# Reading a nanobody interface on a DUF3717 protein

The surface this nanobody covers is a patch of helices with a loop running alongside. It belongs to a DUF3717 domain-containing protein from Burkholderiaceae, and it mixes hydrophobic side chains with charged and polar ones.

Target sequence: MPSDTYSISELEIAINYWRERFPSRGDELALCPEASALATLYASMIVHAQQTFSFQEQNGRVRAALDAAYEVLQR

Starting nanobody (VHH): QVQLVESGGGLVQPGRSLRLSCAASGYTLSGGFIAWYRQAPGKQRELVASISPDGDTAYADSVKGRFTISRDNGKNTVYLQMNSLKPEDTAVYYCNVFLRDYWGQGTQVTVSS

A model of the two together, with the target as the first chain:
């Protein structure tokens, strides 16, 4: 069973997975919904110097985005 | 590539306020995840404040309660209101799309008596 605890590095990897899968095109300022949800968590972690987070404590959008990324990347 | 242009920096005395502006021409900021960063001489660039497309904000502890990030979609501009400025806030300030890895010139803020 994968750990419930994710590192900030694992979050960065998942964000980059979504950014690479759905890169910005004519609107370079937009992130896809999955990358945006993960980036919101990431910004909070950075400003609070958090190194880890609990998967089960996150909302469904974050959990789905992590699961889909790591299904491909194999955590 | 979209260029975001920072403005509003300057030399001010401690305790005063400045408002920084972040604008893009030809592109809409309303859907953007925008952040302000700063870099003091000899230090790494640090995240100061961010605003998500949905309006969620985050602030570094060192500026929380003093700085406010906001978005005015009518003016296609993101602001950083900086109140109660301290010498430690002296830095070049950059706005950027969050997680984007290229940078403009920034705007210098110097807080000194």
């Amino acid at each position: 069973m994968p750990s419930d605890t994710y590192s900030i590095s694992e979050l960065e990897i998942a964000i980059n997975y979504w950014r690479e899968r759905f890169p910005s095109r004519g609107d370079e300022l937009a992130l896809c919904p999955e990358a945006s949800a993960l980036a919101t968590l990431y910004a909070s972690m950075i400003v609070h110097a958090q190194q880890t987070f609990s998967f089960q404590e996150q909302n469904g959008r974050v959990r789905a985005a992590l699961d889909a990324a790591y299904e491909v990347l194999q955590r | 590539q979209v260029q975001l242009v920072e403005s509003g920096g300057g030399l001010v005395q401690p305790g005063r306020s400045l408002r920084l502006s972040c604008a893009a021409s030809g592109y809409t900021l309303s859907g953007g995840f925008i952040a302000w960063y700063r870099q003091a001489p000899g230090k790494q660039r640090e995240l100061v404040a961010s605003i998500s497309p949905d309006g969620d904000t985050a602030y570094a502890d060192s500026v929380k309660g003093r700085f406010t990030i906001s978005r005015d979609n009518g003016k296609n501009t993101v602001y950083l209101q900086m109140n109660s400025l301290k010498p430690e806030d002296t830095a070049v300030y950059y706005c950027n799309v969050f997680l984007r890895d290229y940078w403009g010139q920034g705007t210098q803020v110097t807080v000194s008596s």

Residues are numbered sequentially along each chain, not by an antibody scheme. Every structure and binding outcome here is computed, and none is measured. Each mutant is built on and compared with the parent, the best design up to that point.

(1) The first mutant combines p.Phe33Ile in CDR1 with p.Leu99Pro and p.Tyr102Asp in CDR3. Phe33 rests on the target's Leu31, Ala39, Thr40 and Ala43. Leu99 meets the target's Ile15, Arg19 and Tyr42, with a backbone hydrogen bond to Arg19, while Tyr102 has no consistent contact. What these mutations do, basically, is slash predicted binding. No reliable pose emerges. Isoleucine covers less surface than phenylalanine and proline constrains the backbone, but the blame cannot be divided.

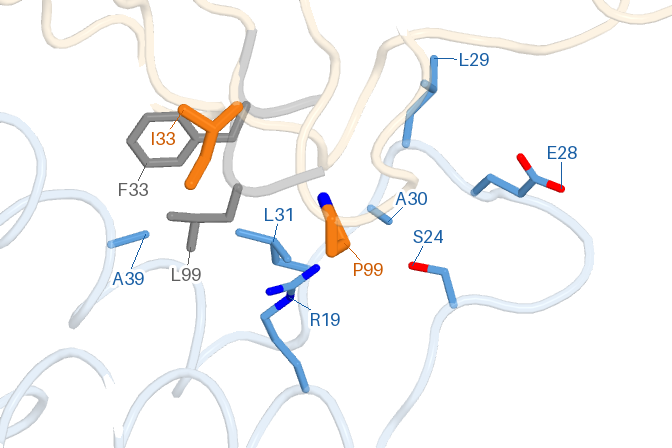
Mutations p.Phe33Ile and p.Leu99Pro, overlaid on the parent's pose near target Arg19, Leu31 and Ala39, with old side chains gray, new ones orange and target residues blue. In every panel, a dashed line is a polar contact in that particular model; the text goes by what most predictions agree on, which may be fewer bonds.

(2) In CDR2 come p.Asp56Thr and p.Ala58Val. Asp56 grazes the target's Thr40, and Ala58 only brushes its Ala43 and Val47. The outcome is a predicted gain in binding, and this mutant becomes the parent. Thr56 remains peripheral, but Val58 settles against target Ala43, Ser44 and Val47. Framework Ala60 now reaches target Val47, and framework Asp61 hydrogen-bonds to target His48. Valine plausibly fills a gap, though the mutations are not tested apart.

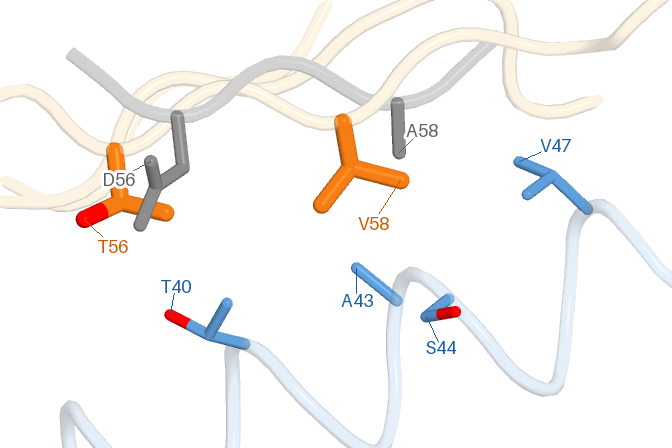
Mutations p.Ala58Val and p.Asp56Thr beside target Thr40, Ala43, Ser44 and Val47.

(3) Next, p.Val58Met replaces the valine lying on the target's Ala43, Ser44 and Val47. For this binder, the modelled association is strongly disfavored relative to the parent. The complex has no dependable pose. Methionine is also hydrophobic, so its length and flexibility are the likelier problem against this helix.

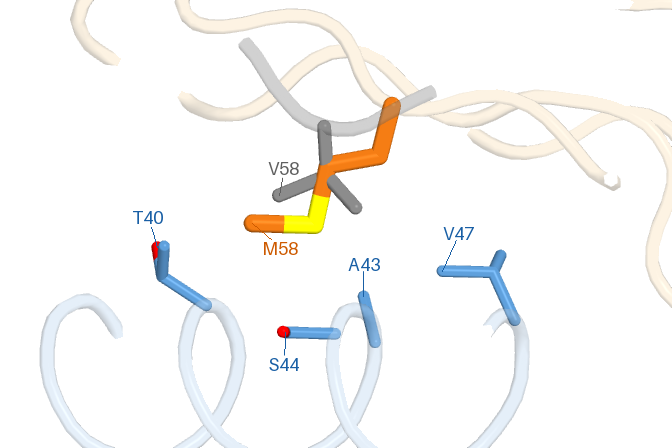
Mutation p.Val58Met with target Ala43, Ser44 and Val47.

(4) This mutant pairs p.Val58Thr, at that same helix contact, with p.Phe98His in CDR3. Phe98 nestles among the target's Ala39, Tyr42, Ala43 and Ile46. The predicted interaction loses a great deal of strength, and the binder's placement becomes uncertain. Both mutations roughly preserve shape while adding polar atoms, and burying those without partners could be costly at either site.

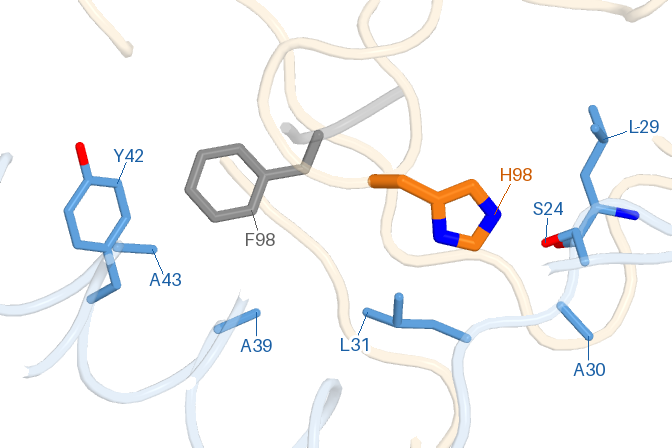
Mutation p.Phe98His near target Ala39, Tyr42 and Ala43.

(5) CDR3 receives p.Arg100Pro and p.Tyr102Ile. Arg100 hydrogen-bonds to the target's Ser24 but sits near the like charge of its Arg19, and Tyr102 skims the target's Leu29. With these mutations introduced, predicted affinity falls steeply. There is no trustworthy pose to inspect. Proline removes the repulsion, but it also gives up the hydrogen bond and may distort the loop. The isoleucine's share is unknown.

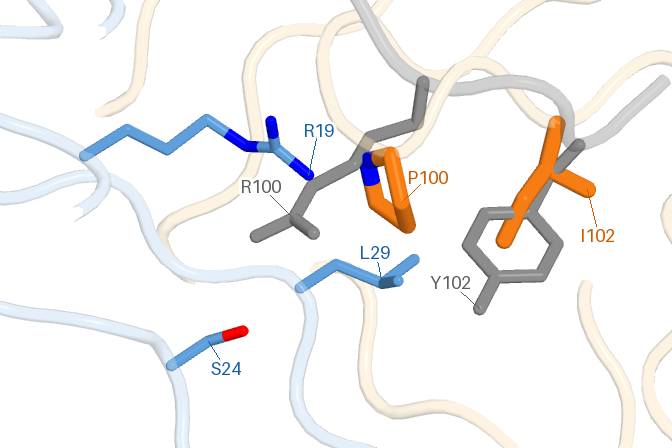
Mutations p.Arg100Pro and p.Tyr102Ile near target Arg19, Ser24 and Leu29.

(6) In CDR1, p.Gly32Ala adds a methyl group to a residue with no lasting target contact. What it does is boost predicted binding, giving a new parent. Ala32 leans on the target's Leu29, and the binder's Gly31 gains a backbone-to-backbone hydrogen bond with target Leu31. Alanine probably both adds packing and steadies CDR1 against the target's loop.

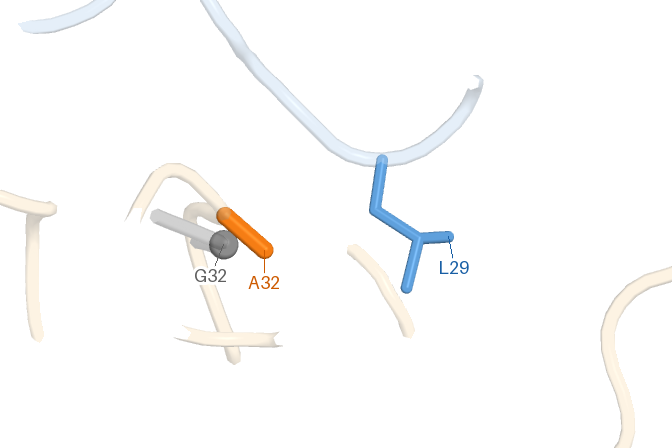
Mutation p.Gly32Ala next to target Leu29.

(7) Mutation p.Phe98Tyr puts a hydroxyl on the ring that contacts the target's Ala39, Tyr42, Ala43 and Ile46. The outcome is a large loss of computed binding. Tyr98 keeps the other contacts but loses Ile46. This largely nonpolar site seems to offer the hydroxyl little room or no good partner.

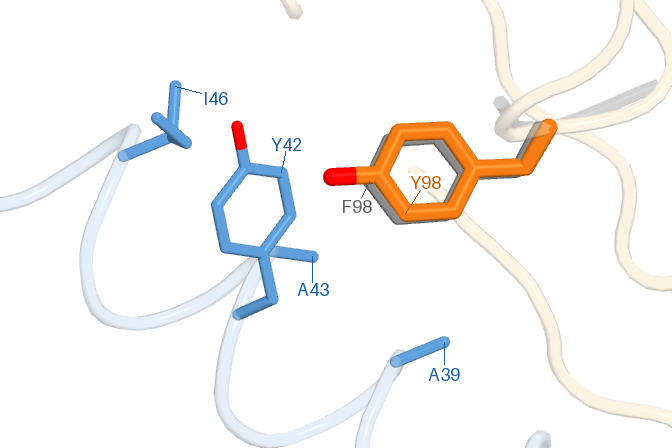
Mutation p.Phe98Tyr among target Ala39, Tyr42, Ala43 and Ile46.

(8) Mutation p.Gly31Tyr changes the CDR1 residue whose backbone bonds to the target's Leu31. For this mutant, the predicted association is less favorable than the parent's. Tyr31 touches target Ala30, but the backbone bond disappears. The bulky ring may push the loops out of alignment.

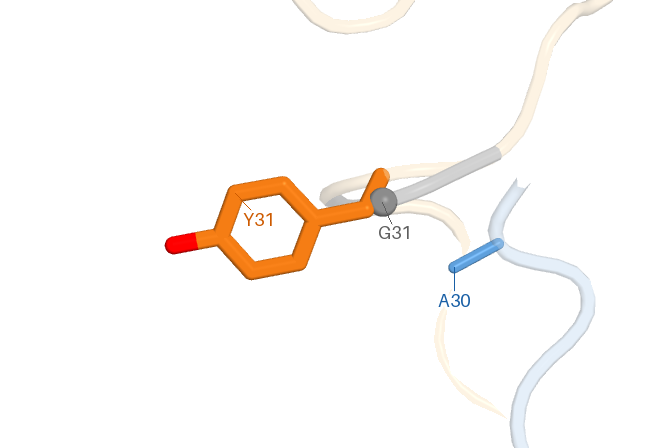
Mutation p.Gly31Tyr beside target Ala30.

(9) Here p.Phe98Ile joins p.Arg100Tyr. Phe98 sits in its hydrophobic site around target Tyr42, and Arg100 lies near target Arg19 while bonding to Ser24. The modelled interaction is much weaker than the parent's. Ile98 retains only Tyr42, and Tyr100 lies against Arg19. Farther away, the binder's Asp54 loses a salt bridge with target Arg61, and its Val58 and Ala60 lose target Ser44 and Val47, respectively. This suggests the whole binder shifts, though either mutation could be responsible.

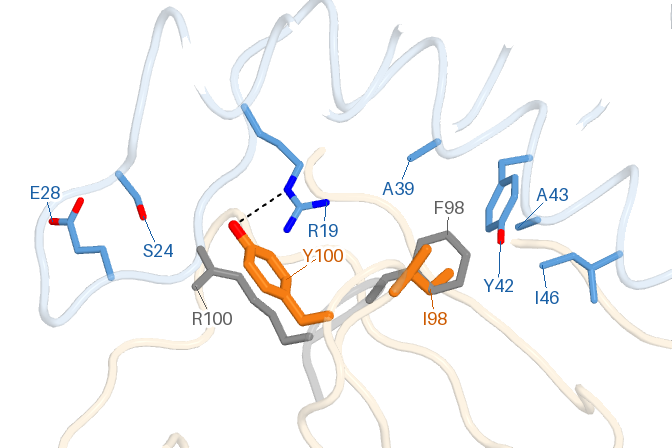
Mutations p.Phe98Ile and p.Arg100Tyr near target Arg19, Ser24, Tyr42 and Ile46.

(10) Lysines arrive through p.Tyr27Lys and p.Thr28Lys in CDR1 and p.Leu99Lys in CDR3. Tyr27 rests on the target's Leu29, Thr28 grazes its Asp27 and Leu29, and Leu99 contacts its Ile15 and Tyr42. With these in place, predicted affinity rises, and the mutant takes over as parent. Lys27 bonds to the backbone of target Gly26 and lies along Asp27 and Leu29. Lys28 pairs its backbone with those of target Asp27 and Leu29. Lys99 reaches target Arg19 and forms a salt bridge with Glu12. Meanwhile, the binder's Phe98 trades target Ala43 and Ile46 for Ile15, its Val97 gains Leu29, and its Phe33 loses Ser36. Positive charge plausibly suits these acidic surroundings, but no individual lysine can claim the gain.

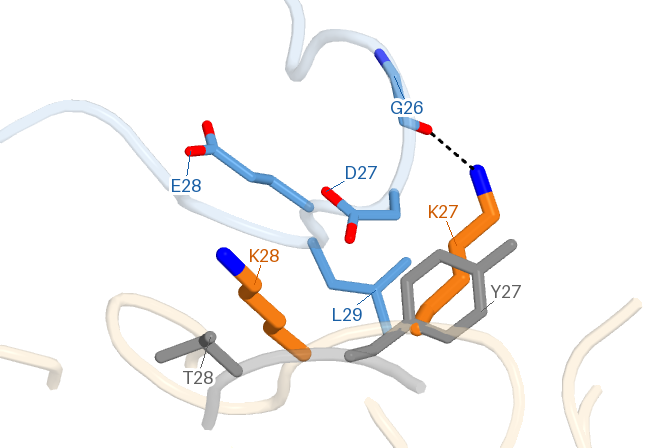
Mutations p.Tyr27Lys and p.Thr28Lys along target Gly26, Asp27, Glu28 and Leu29.

(11) Mutation p.Val58Leu lengthens the side chain facing the target's Ala43, Ser44 and Val47. What it does is sharply reduce predicted binding. Leu58 swaps Val47 for Thr40, and framework Ala60 and Asp61 let go of target Val47 and His48. The binder's Phe33 gains target Ala43 and its Ser52 bonds to Thr40, evidently without compensating. As with methionine, the extra length probably spoils a close fit.

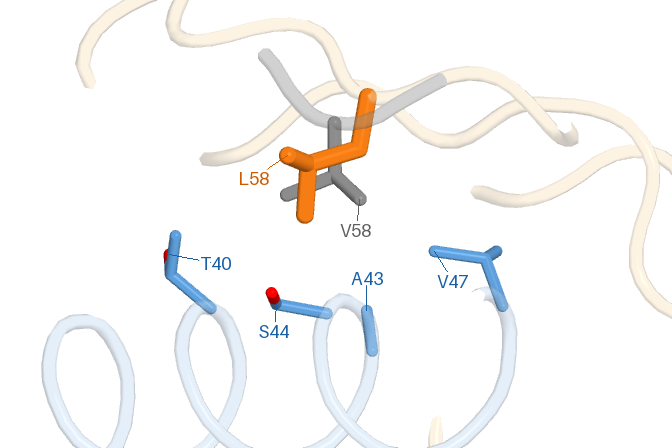
Mutation p.Val58Leu with target Thr40, Ala43, Ser44 and Val47.

(12) This mutant carries p.Ala32Leu and p.Arg100Ile. Ala32 touches the target's Leu29, and Arg100 bonds to its Ser24. The outcome is a heavy loss of predicted binding. Both new side chains contact target Leu29, Leu32 also reaches Ala30, and the binder's Phe98 regains Ala43. However, the binder's Lys27 and Lys28 lose their hold on target Asp27, including a backbone bond. Crowding by either newcomer may pry the loops apart.

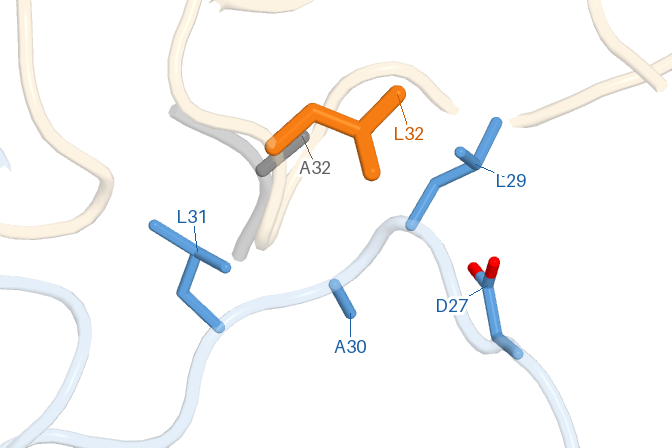
Mutation p.Ala32Leu near target Asp27, Leu29, Ala30 and Leu31.

(13) Mutations p.Ser30Tyr and p.Arg100Met alter a CDR1 serine that brushes target Ala30 and the arginine bonded to target Ser24. For this binder, the computed association is disfavored relative to the parent. Tyr30 still only brushes Ala30, Met100 finds no stable contact, and the binder's Tyr102 leaves target Leu29. Removing the repulsion with target Arg19 may not repay the lost contacts, although the tyrosine could also contribute.

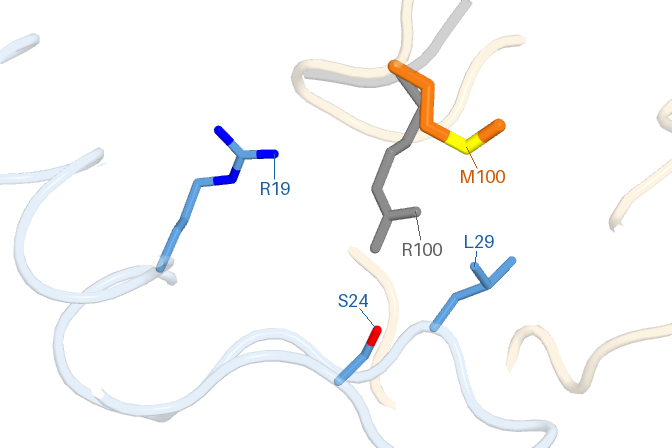
Mutation p.Arg100Met near target Arg19, Ser24 and Leu29.

(14) Mutation p.Val58Ser puts a small polar residue where valine meets the target's Ala43, Ser44 and Val47. The predicted interaction weakens drastically, leaving no convincing pose. Serine probably offers too little hydrophobic surface and brings a hydroxyl that is costly to bury.

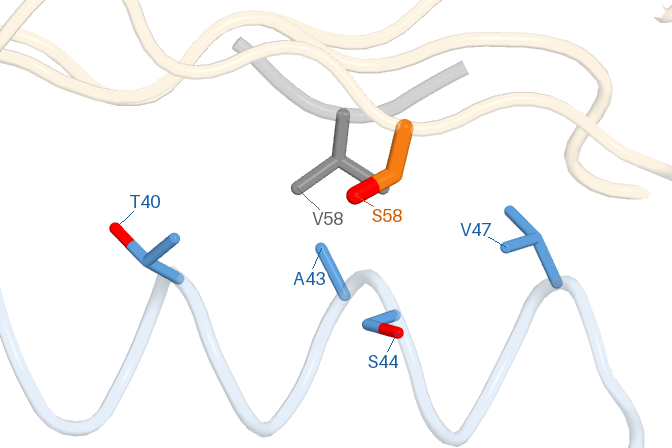
Mutation p.Val58Ser facing target Ala43, Ser44 and Val47.

(15) CDR1 takes p.Ser30Thr and p.Phe33Tyr. Ser30 skims the target's Ala30, while Phe33 covers its Leu31, Ala39 and Thr40. With these introduced, predicted affinity holds about steady, so the parent stays. Thr30 remains marginal. Tyr33 keeps the ring's contacts and hydrogen-bonds to target Thr40 and its backbone, and the binder's Lys99 gains a backbone bond to target Arg19. The new bonds may simply offset the cost of stripping water from these groups.

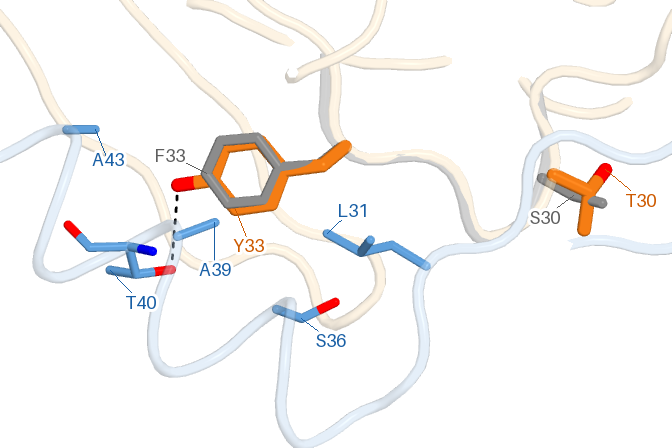
Mutations p.Phe33Tyr and p.Ser30Thr near target Leu31, Ala39 and Thr40.

(16) Mutation p.Gly31Ser adds a small side chain at the residue whose backbone bonds to target Leu31. What it does, basically, is leave predicted binding as it was, and the parent is retained. Ser31 preserves that bond and touches target Ala30, while the binder's Arg100 and Tyr102 drift from their target contacts. Unlike tyrosine, serine seems small enough to keep the backbones paired.

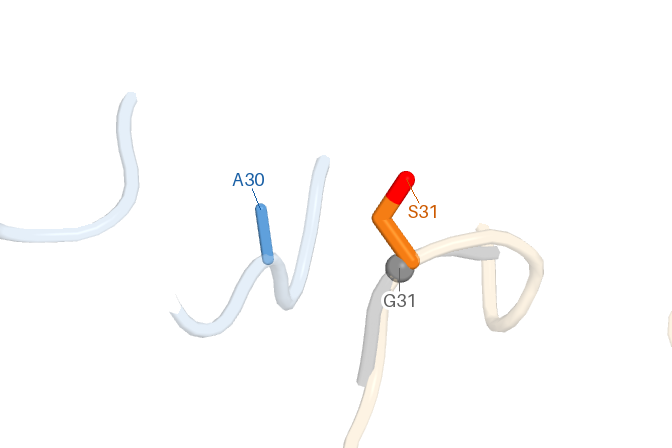
Mutation p.Gly31Ser beside target Ala30.

The best design overall is mutant 10, which carries p.Tyr27Lys, p.Thr28Lys, p.Gly32Ala, p.Asp56Thr, p.Ala58Val and p.Leu99Lys. It is predicted to bind far better than the starting nanobody, with a confidently modelled interface.

Final sequence: QVQLVESGGGLVQPGRSLRLSCAASGKKLSGAFIAWYRQAPGKQRELVASISPDGTTVYADSVKGRFTISRDNGKNTVYLQMNSLKPEDTAVYYCNVFKRDYWGQGTQVTVSS

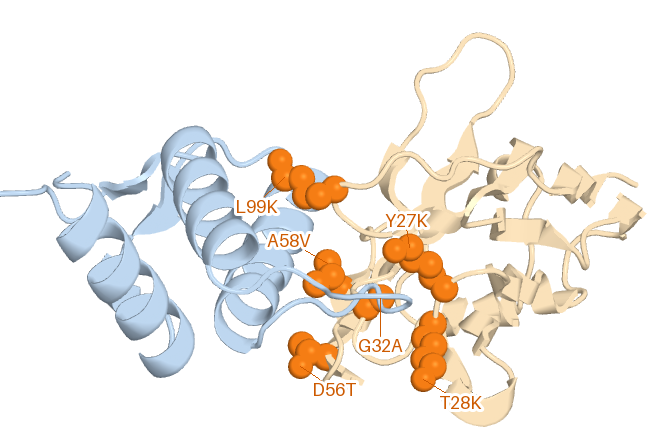
The final complex, with the target pale blue, the binder pale orange and side chains that differ from the start as orange spheres.

So what does this target want? Against its helices, the predictions favor closely fitted hydrophobic side chains. Binder position 58 prefers valine on target Ala43, Ser44 and Val47, with longer or polar residues faring badly. Position 98 prefers phenylalanine beside target Tyr42, where even an added hydroxyl is costly. Position 33 accommodates either phenylalanine or tyrosine over target Leu31, Ala39 and Thr40.

Along the target's loop, the predictions favor backbone pairing, with glycine or serine at binder position 31 and alanine at 32 against target Leu29. Bulk there is best avoided. Lysines at 27, 28 and 99 are favored as a set, facing the acidic loop and target Glu12. Arg100 is worth keeping despite the nearby target Arg19, since every mutant replacing it is predicted to bind worse, though each also carries another mutation. Throughout, the predictions favor new contacts that leave the existing fit intact.